# Fitting a nanobody to a DUF5678 domain-containing protein

How do you cover a greasy, largely helical surface without stranding the charged side chains scattered across it? That is the problem posed by this DUF5678 domain-containing protein from Candidatus Lokiarchaeota archaeon.

Target: MDILNELGVDENRLTEIVKIHDESIRWMYENKKEIQELYAGKFIAIYNNEVIANHVNKTILFNKLKEKYSPQEVEEIFIDFINPKGYILIL

Starting nanobody: QVQLVESGGGLVQSGDSLRLSCTASGRSIKYFYMGWYRQAPGKRRELVADISPGGTTNYADSVKGRFTISRDNTKDTVYLQMNSLKPEDTAVYYCNARLTALNLDYWGKGTQVTVSS

A model of the two together, with the target as the first chain:
């Protein structure tokens, strides 16, 4: 049983969304050093080759996106966590 | 609901290699952003490597050049080839599957990797 059938999602739409996310991922990796410097330890939201929002808490970030963007746009936004640069938390 | 099962962990010596596998049961991973994370005692979970549905990869600086992530969508499996292992690689390794368009985020139970000097 495919997850698409279980959730009732249009396969053509999902394929389009994945392509948009792949573009954002490629852009993020091309700009990895700058993104790491600016957003280490945070979740970021990427849309149209730009970091459009960030927050330390993923749920808060997502809720803020839903307040500002349409449901269709939110589906196209890529969210990822940026590792802290060389930082080890003990405690 | 996606269930992720990791395997391939174990106890090895410094310089050895291990290959981790993560298989999604009952569901296709075709559209999922797949990743490996690790957590050592007293530390937070950190990204090790991830791979997009289209095959674009990313690695933590500490493992770049030593670890390779790959996916086989026909087997709904993601792999982590770990070469030149070091004691600091000791951790529980977790598989992650994300489909942010549908707000889906799944984690495996983890597999222990222990590297002795």
């Amino acid at each position: 049983m495919d997850i698409l059938n279980e959730l009732g999602v249009d396969e053509n739409r999902l394929t389009e969304i994945v392509k948009i996310h792949d573009e954002s991922i490629r852009w993020m990796y091309e700009n990895k050093k700058e993104i790491q410097e600016l957003y280490a330890g945070k979740f970021i939201a990427i849309y149209n080759n730009e970091v459009i929002a960030n927050h330390v808490n993923k749920t808060i970030l997502f809720n803020k996106l839903k307040e500002k963007y349409s449901p269709q746009e939110v589906e196209e936004i890529f969210i990822d966590f940026i590792n802290p640069k060389g930082y080890i938390l003990i405690l | 609901q996606v269930q992720l099962v990791e395997s391939g962990g174990g106890l090895v010596q410094s310089g050895d290699s291990l290959r981790l596998s993560c298989t999604a049961s009952g569901r296709s991973i075709k559209y999922f952003y797949m990743g490996w994370y690790r957590q050592a005692p007293g530390k937070r979970r950190e990204l090790v490597a991830d791979i997009s549905p289209g095959g674009t990869t990313n690695y933590a600086d500490s493992v770049k050049g030593r670890f390779t992530i790959s996916r086989d969508n026909t087997k709904d499996t993601v792999y982590l080839q770990m070469n030149s292992l070091k004691p600091e690689d000791t951790a529980v390794y977790y598989c992650n599957a994300r489909l942010t368009a549908l707000n889906l985020d799944y984690w495996g139970k983890g597999t222990q990797v222990t590297v002795s000097s």

All structures and outcomes here come from computational prediction, and real binding may differ. Numbering is sequential along each chain, not an antibody scheme. Each trial mutates the best nanobody so far, called the parent.

## Trial 1: N58M

The N58M variant is predicted to perform on par with the parent. In CDR2, Asn58 packs against target Tyr29 and hydrogen-bonds to target Lys32. The methionine variant cannot be placed reliably, so contacts offer no explanation. The parent stays.

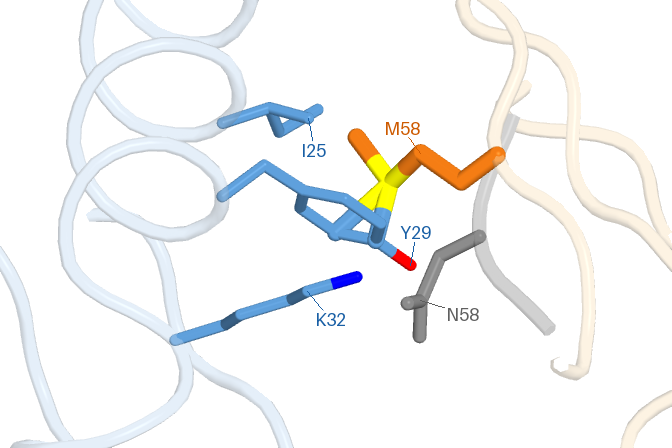
N58M near target Ile25, Tyr29 and Lys32, with the old side chain gray, the new one orange and target residues blue. These views use one predicted model apiece and draw its polar contacts as dashes; the discussion ignores those that don't recur across predictions.

## Trial 2: Y31M and L104M

Y31M and L104M leave an equally good predicted binder and are not kept. In CDR1, Met31 gives up tyrosine's hydrogen bond to target Glu11 but holds Leu14 and Val18 and adds Thr15. In CDR3, position 104 swaps packing on target Ile3 for a graze of Leu7.

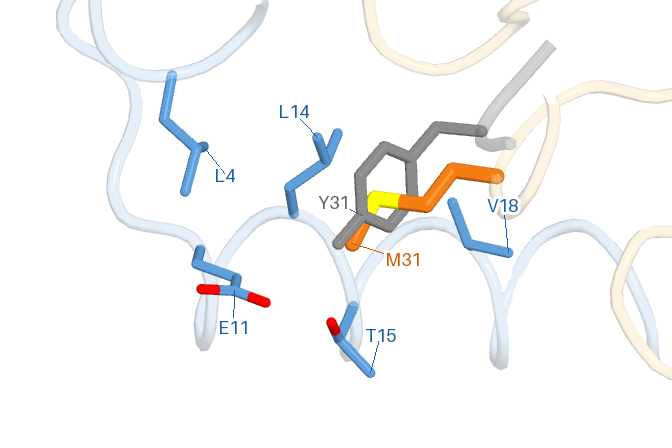
Y31M near target Glu11, Leu14, Thr15 and Val18.

## Trial 3: L104M

Alone, L104M confers no change in predicted binding and is dropped. Leu104 rests on target Ile3, while methionine's position is uncertain. Read with trial 2, this suggests Y31M is also roughly neutral here.

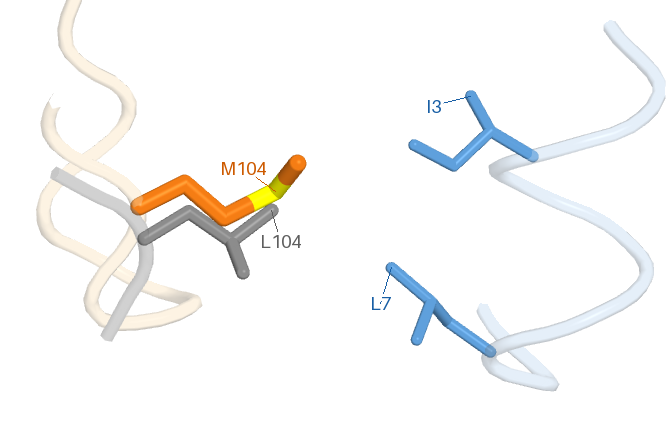
L104M near target Ile3 and Leu7.

## Trial 4: Y33I and G54S

With Y33I and G54S comes a large predicted enhancement, making this the new parent. CDR1's smaller Ile33 keeps target Ile25 but loses Phe78. In CDR2, Gly54 only brushes target Asp22, whereas serine hydrogen-bonds to it through both backbone and side chain. A hydroxyl suits a carboxylate, but either mutation could be responsible.

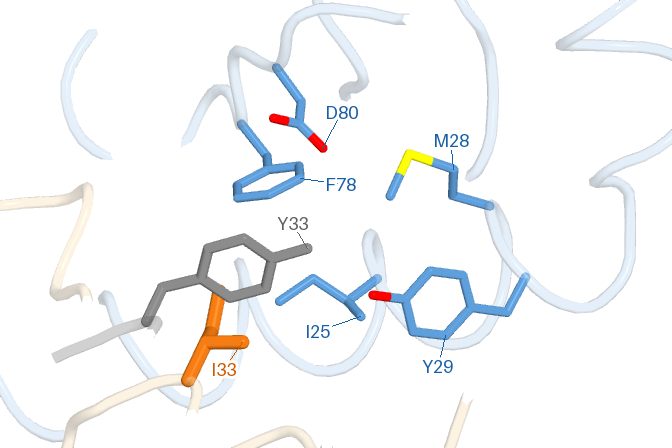
Y33I near target Ile25, Tyr29, Phe78 and Asp80.

## Trial 5: D50S and D105E

Together, D50S and D105E appear to disfavor binding in the model and are discarded. Ser50 in CDR2 loses aspartate's hydrogen bond to target Tyr29, and CDR3 position 105 has no stable contact before or after. The lost bond is the likelier cause, though it is not isolated.

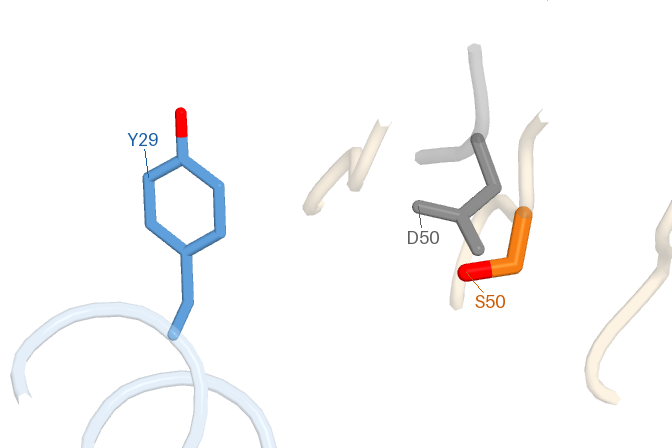
D50S near target Tyr29.

## Trial 6: I33Y and T100S

The I33Y, T100S variant is predicted to perform far worse than the parent, which stands. Tyr33 keeps target Ile25 and adds Phe78 and a hydrogen bond to Asp22. CDR3 position 100 touches the target only lightly either way. Meanwhile, binder Tyr31 loses target Thr15 and Val18. The bulky ring may unsettle its neighbors, but serine could share the blame.

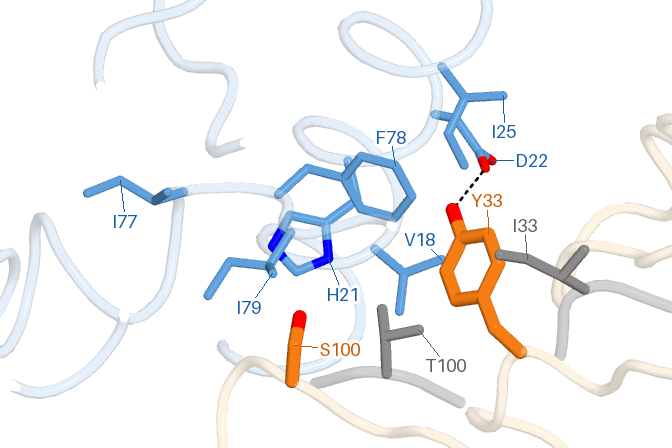
I33Y and T100S near target His21, Asp22, Ile25 and Phe78.

## Trial 7: L102S

L102S leaves a much weaker predicted binder and is rejected. CDR3's Leu102 packs on target Val9 and Leu14, while serine merely skims Leu7 and Phe62. The nanobody shifts, and its Ile33 leaves target Ile25. A small polar group presumably cannot anchor the loop on this greasy patch.

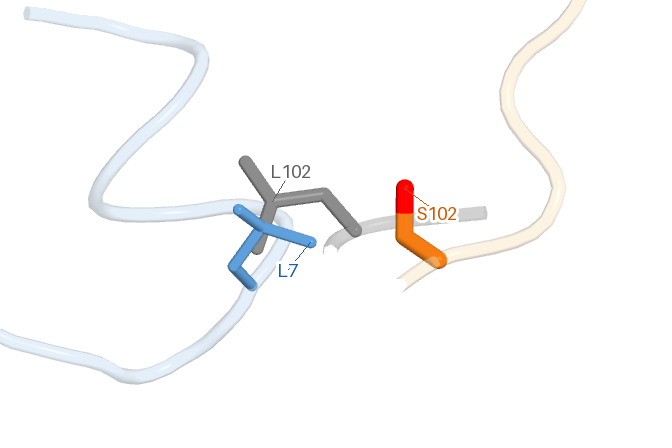
L102S near target Leu7, with the old binder overlaid on the new pose.

## Trial 8: S28Y and N103P

Against the parent, S28Y with N103P confers sharply diminished predicted binding, so neither is kept. CDR1 position 28 goes from no stable contact to packing on target Met1, Asp2 and Ile3, but binder Arg27 loses its salt bridge to target Glu6. Position 103 still grazes target Lys58. The new ring may displace CDR1, or proline may constrain CDR3.

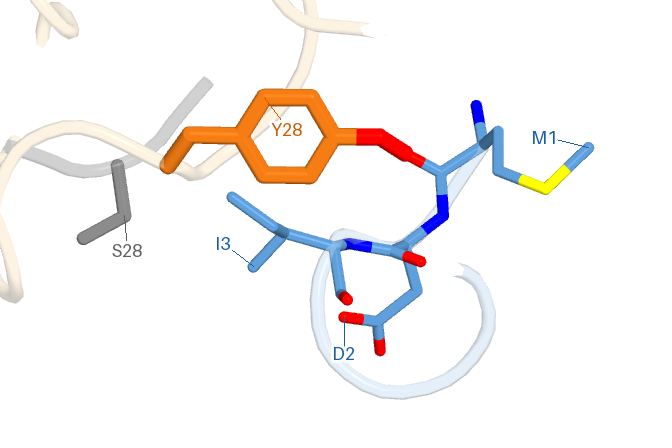
S28Y near target Met1, Asp2 and Ile3.

## Trial 9: T100A

The binder is changed by T100A, and predicted binding improves, giving a new parent. Threonine only brushes target His21 and Phe78, whereas alanine packs on Phe78. A small side chain without a hydroxyl probably sits better against that ring. The gain comes despite binder Arg27 losing its salt bridge to target Glu6.

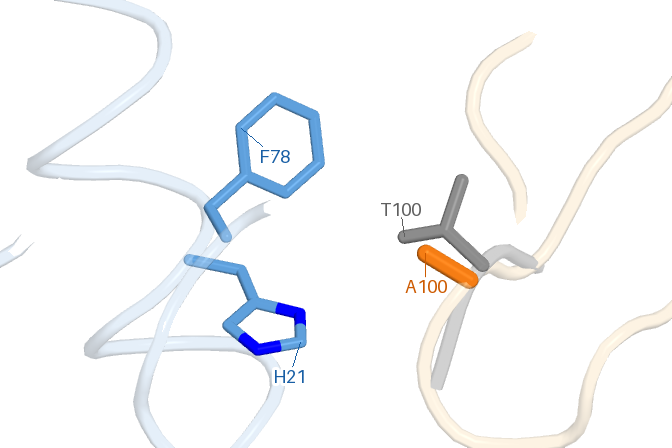
T100A near target His21 and Phe78.

## Trial 10: P53F

Taken on its own, P53F appears binding-neutral in the model, so proline stays. Both residues pack on target Val18 from CDR2. Phenylalanine adds packing and a backbone hydrogen bond to target Asp22, with no evident payoff.

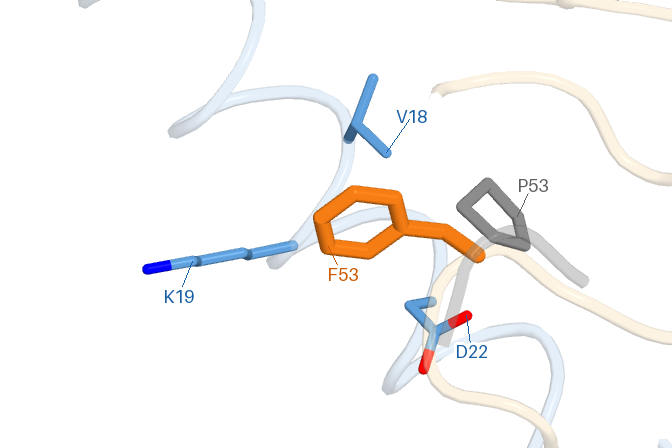
P53F near target Val18, Lys19 and Asp22.

## Trial 11: S28G and Y59S

The S28G, Y59S variant is expected to match the parent and is not adopted. Neither serine nor glycine at 28 holds a target contact. CDR2 position 59 bonds to target Lys32 through its backbone, which serine does just as tyrosine does.

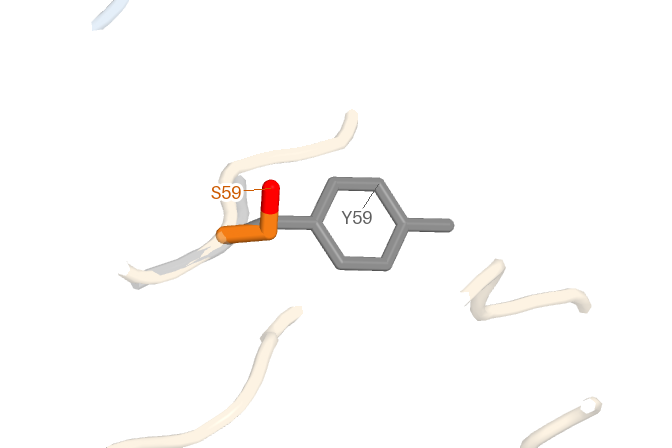
Y59S, with no target residue close enough to be drawn.

## Trial 12: R27Y and Y59W

R27Y and Y59W leave an equally good predicted binder, and the parent remains. Tyr27 packs on target Ile3 as arginine does, and Trp59 retains the backbone bond to target Lys32. Side-chain identity at 59 seems to matter little.

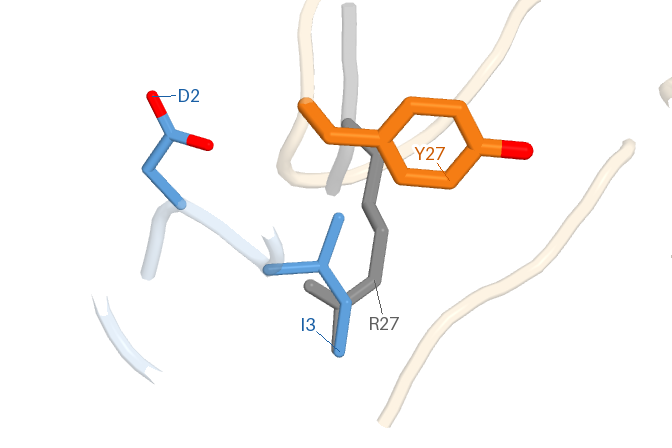
R27Y near target Asp2 and Ile3.

## Trial 13: Y31H and L102Y

Y31H with L102Y confers greatly diminished predicted binding and is dropped. His31 retains tyrosine's packing and its hydrogen bond to target Glu11, but not the bond to Thr15. Tyr102 leaves target Leu14 for Leu4, Leu7, Val9 and Glu75, and the pose shifts. The ring may be too large, though histidine's share is unknown.

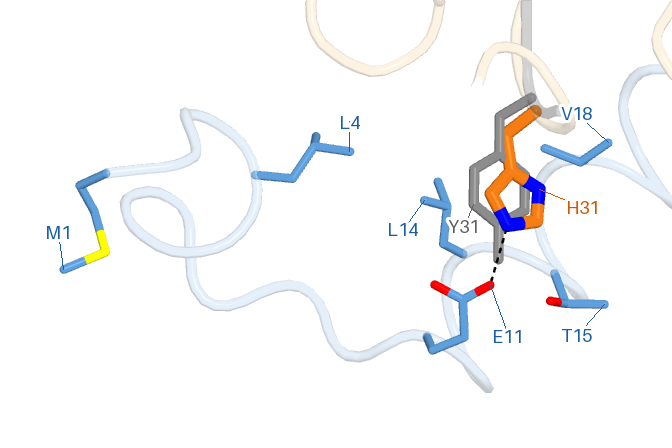
Y31H near target Glu11, Leu14, Thr15 and Val18.

## Trial 14: N58R

What follows from N58R is a large predicted impairment, so asparagine stays. Arginine abandons target Tyr29 and Lys32 to form a salt bridge with Asp80 and pack on Leu89. The nanobody moves, and its Ile33 loses target Ile25. Since methionine is tolerated on an earlier parent, charge seems a likelier problem than length.

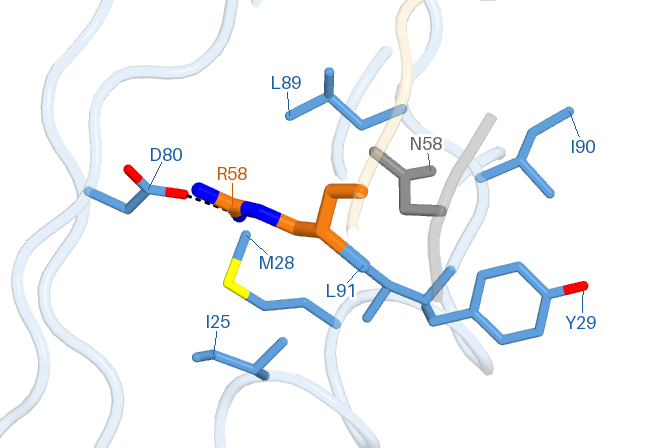
N58R near target Tyr29, Asp80 and Leu89.

## Trial 15: S54G and N58R

Together, S54G and N58R appear to disfavor binding strongly in the model and are discarded. Gly54 keeps only the backbone bond to target Asp22. Arg58 holds target Tyr29 but again trades Lys32 for Asp80, and binder Asp50 loses its bond to Tyr29. Because N58R is so costly alone, this says little about serine's worth.

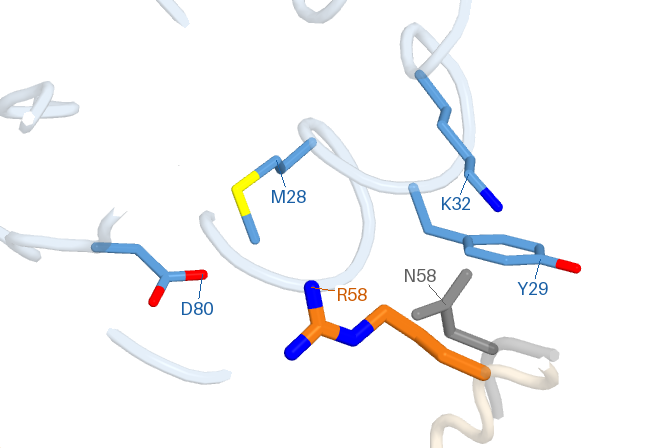
N58R near target Tyr29, Lys32 and Asp80.

## Trial 16: Y31M and I33R

The Y31M, I33R variant is predicted to outperform the parent and replaces it. Met31 sheds the hydrogen bonds to target Glu11 and Thr15 while still packing on Leu14, Thr15 and Val18. Arg33 loses target Phe78, keeps Ile25, and takes over the Asp80 salt bridge from binder Arg98. Its long chain can serve both a greasy and an acidic partner. Y31M's earlier apparent neutrality points toward arginine as the cause, without proving it.

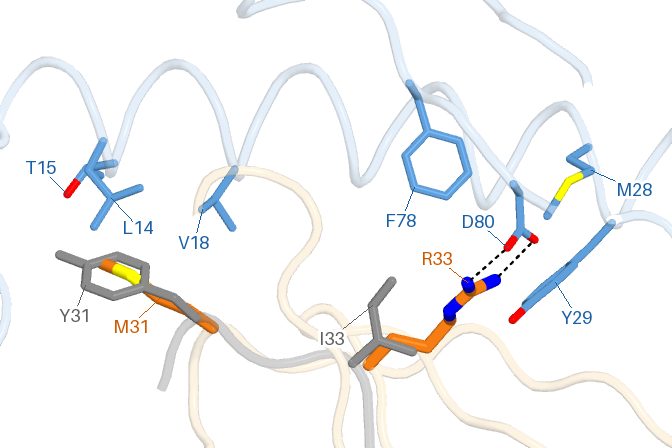
Y31M and I33R near target Leu14, Thr15, Val18, Phe78 and Asp80.

## The resulting design

The best design carries Y31M, Y33R, G54S and T100A. It is predicted to bind far better than the start, with a confidently modelled interface.

Final nanobody: QVQLVESGGGLVQSGDSLRLSCTASGRSIKMFRMGWYRQAPGKRRELVADISPSGTTNYADSVKGRFTISRDNTKDTVYLQMNSLKPEDTAVYYCNARLAALNLDYWGKGTQVTVSS

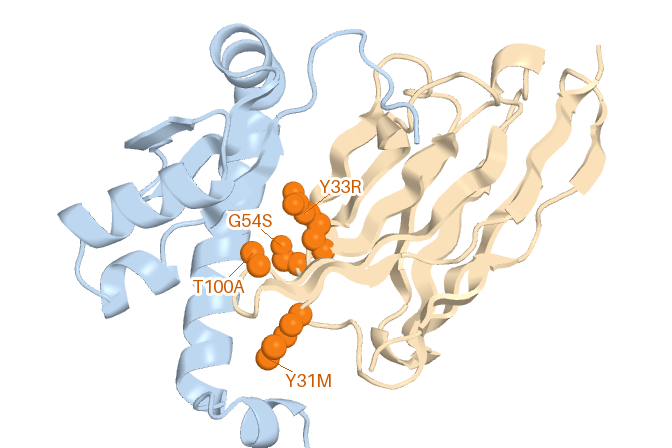
The final complex, with the target pale blue, the binder pale orange and side chains that differ from the start as orange spheres.

## What this target wants

The predictions favor snug nonpolar contacts: binder Leu102 on target Val9 and Leu14, Ala100 on Phe78, and methionine or tyrosine at 31 across Leu14, Thr15 and Val18. Position 33 should cover target Ile25, and the best design uses an arginine that also reaches Asp80.

In CDR2, they favor short polar side chains: binder Ser52 and Ser54 at target Asp22, Asp50 at Tyr29, and Asn58 at Tyr29 and Lys32. Positions 27, 53 and 59 look permissive.

They argue against serine at 102 and arginine at 58 and, less certainly because these come in pairs, against serine at 50, proline at 103 and tyrosine at 28, 33 or 102. Be wary of any new contact that displaces existing ones: a salt bridge to target Asp80 accompanies a predicted gain from position 33, but a large predicted loss from position 58.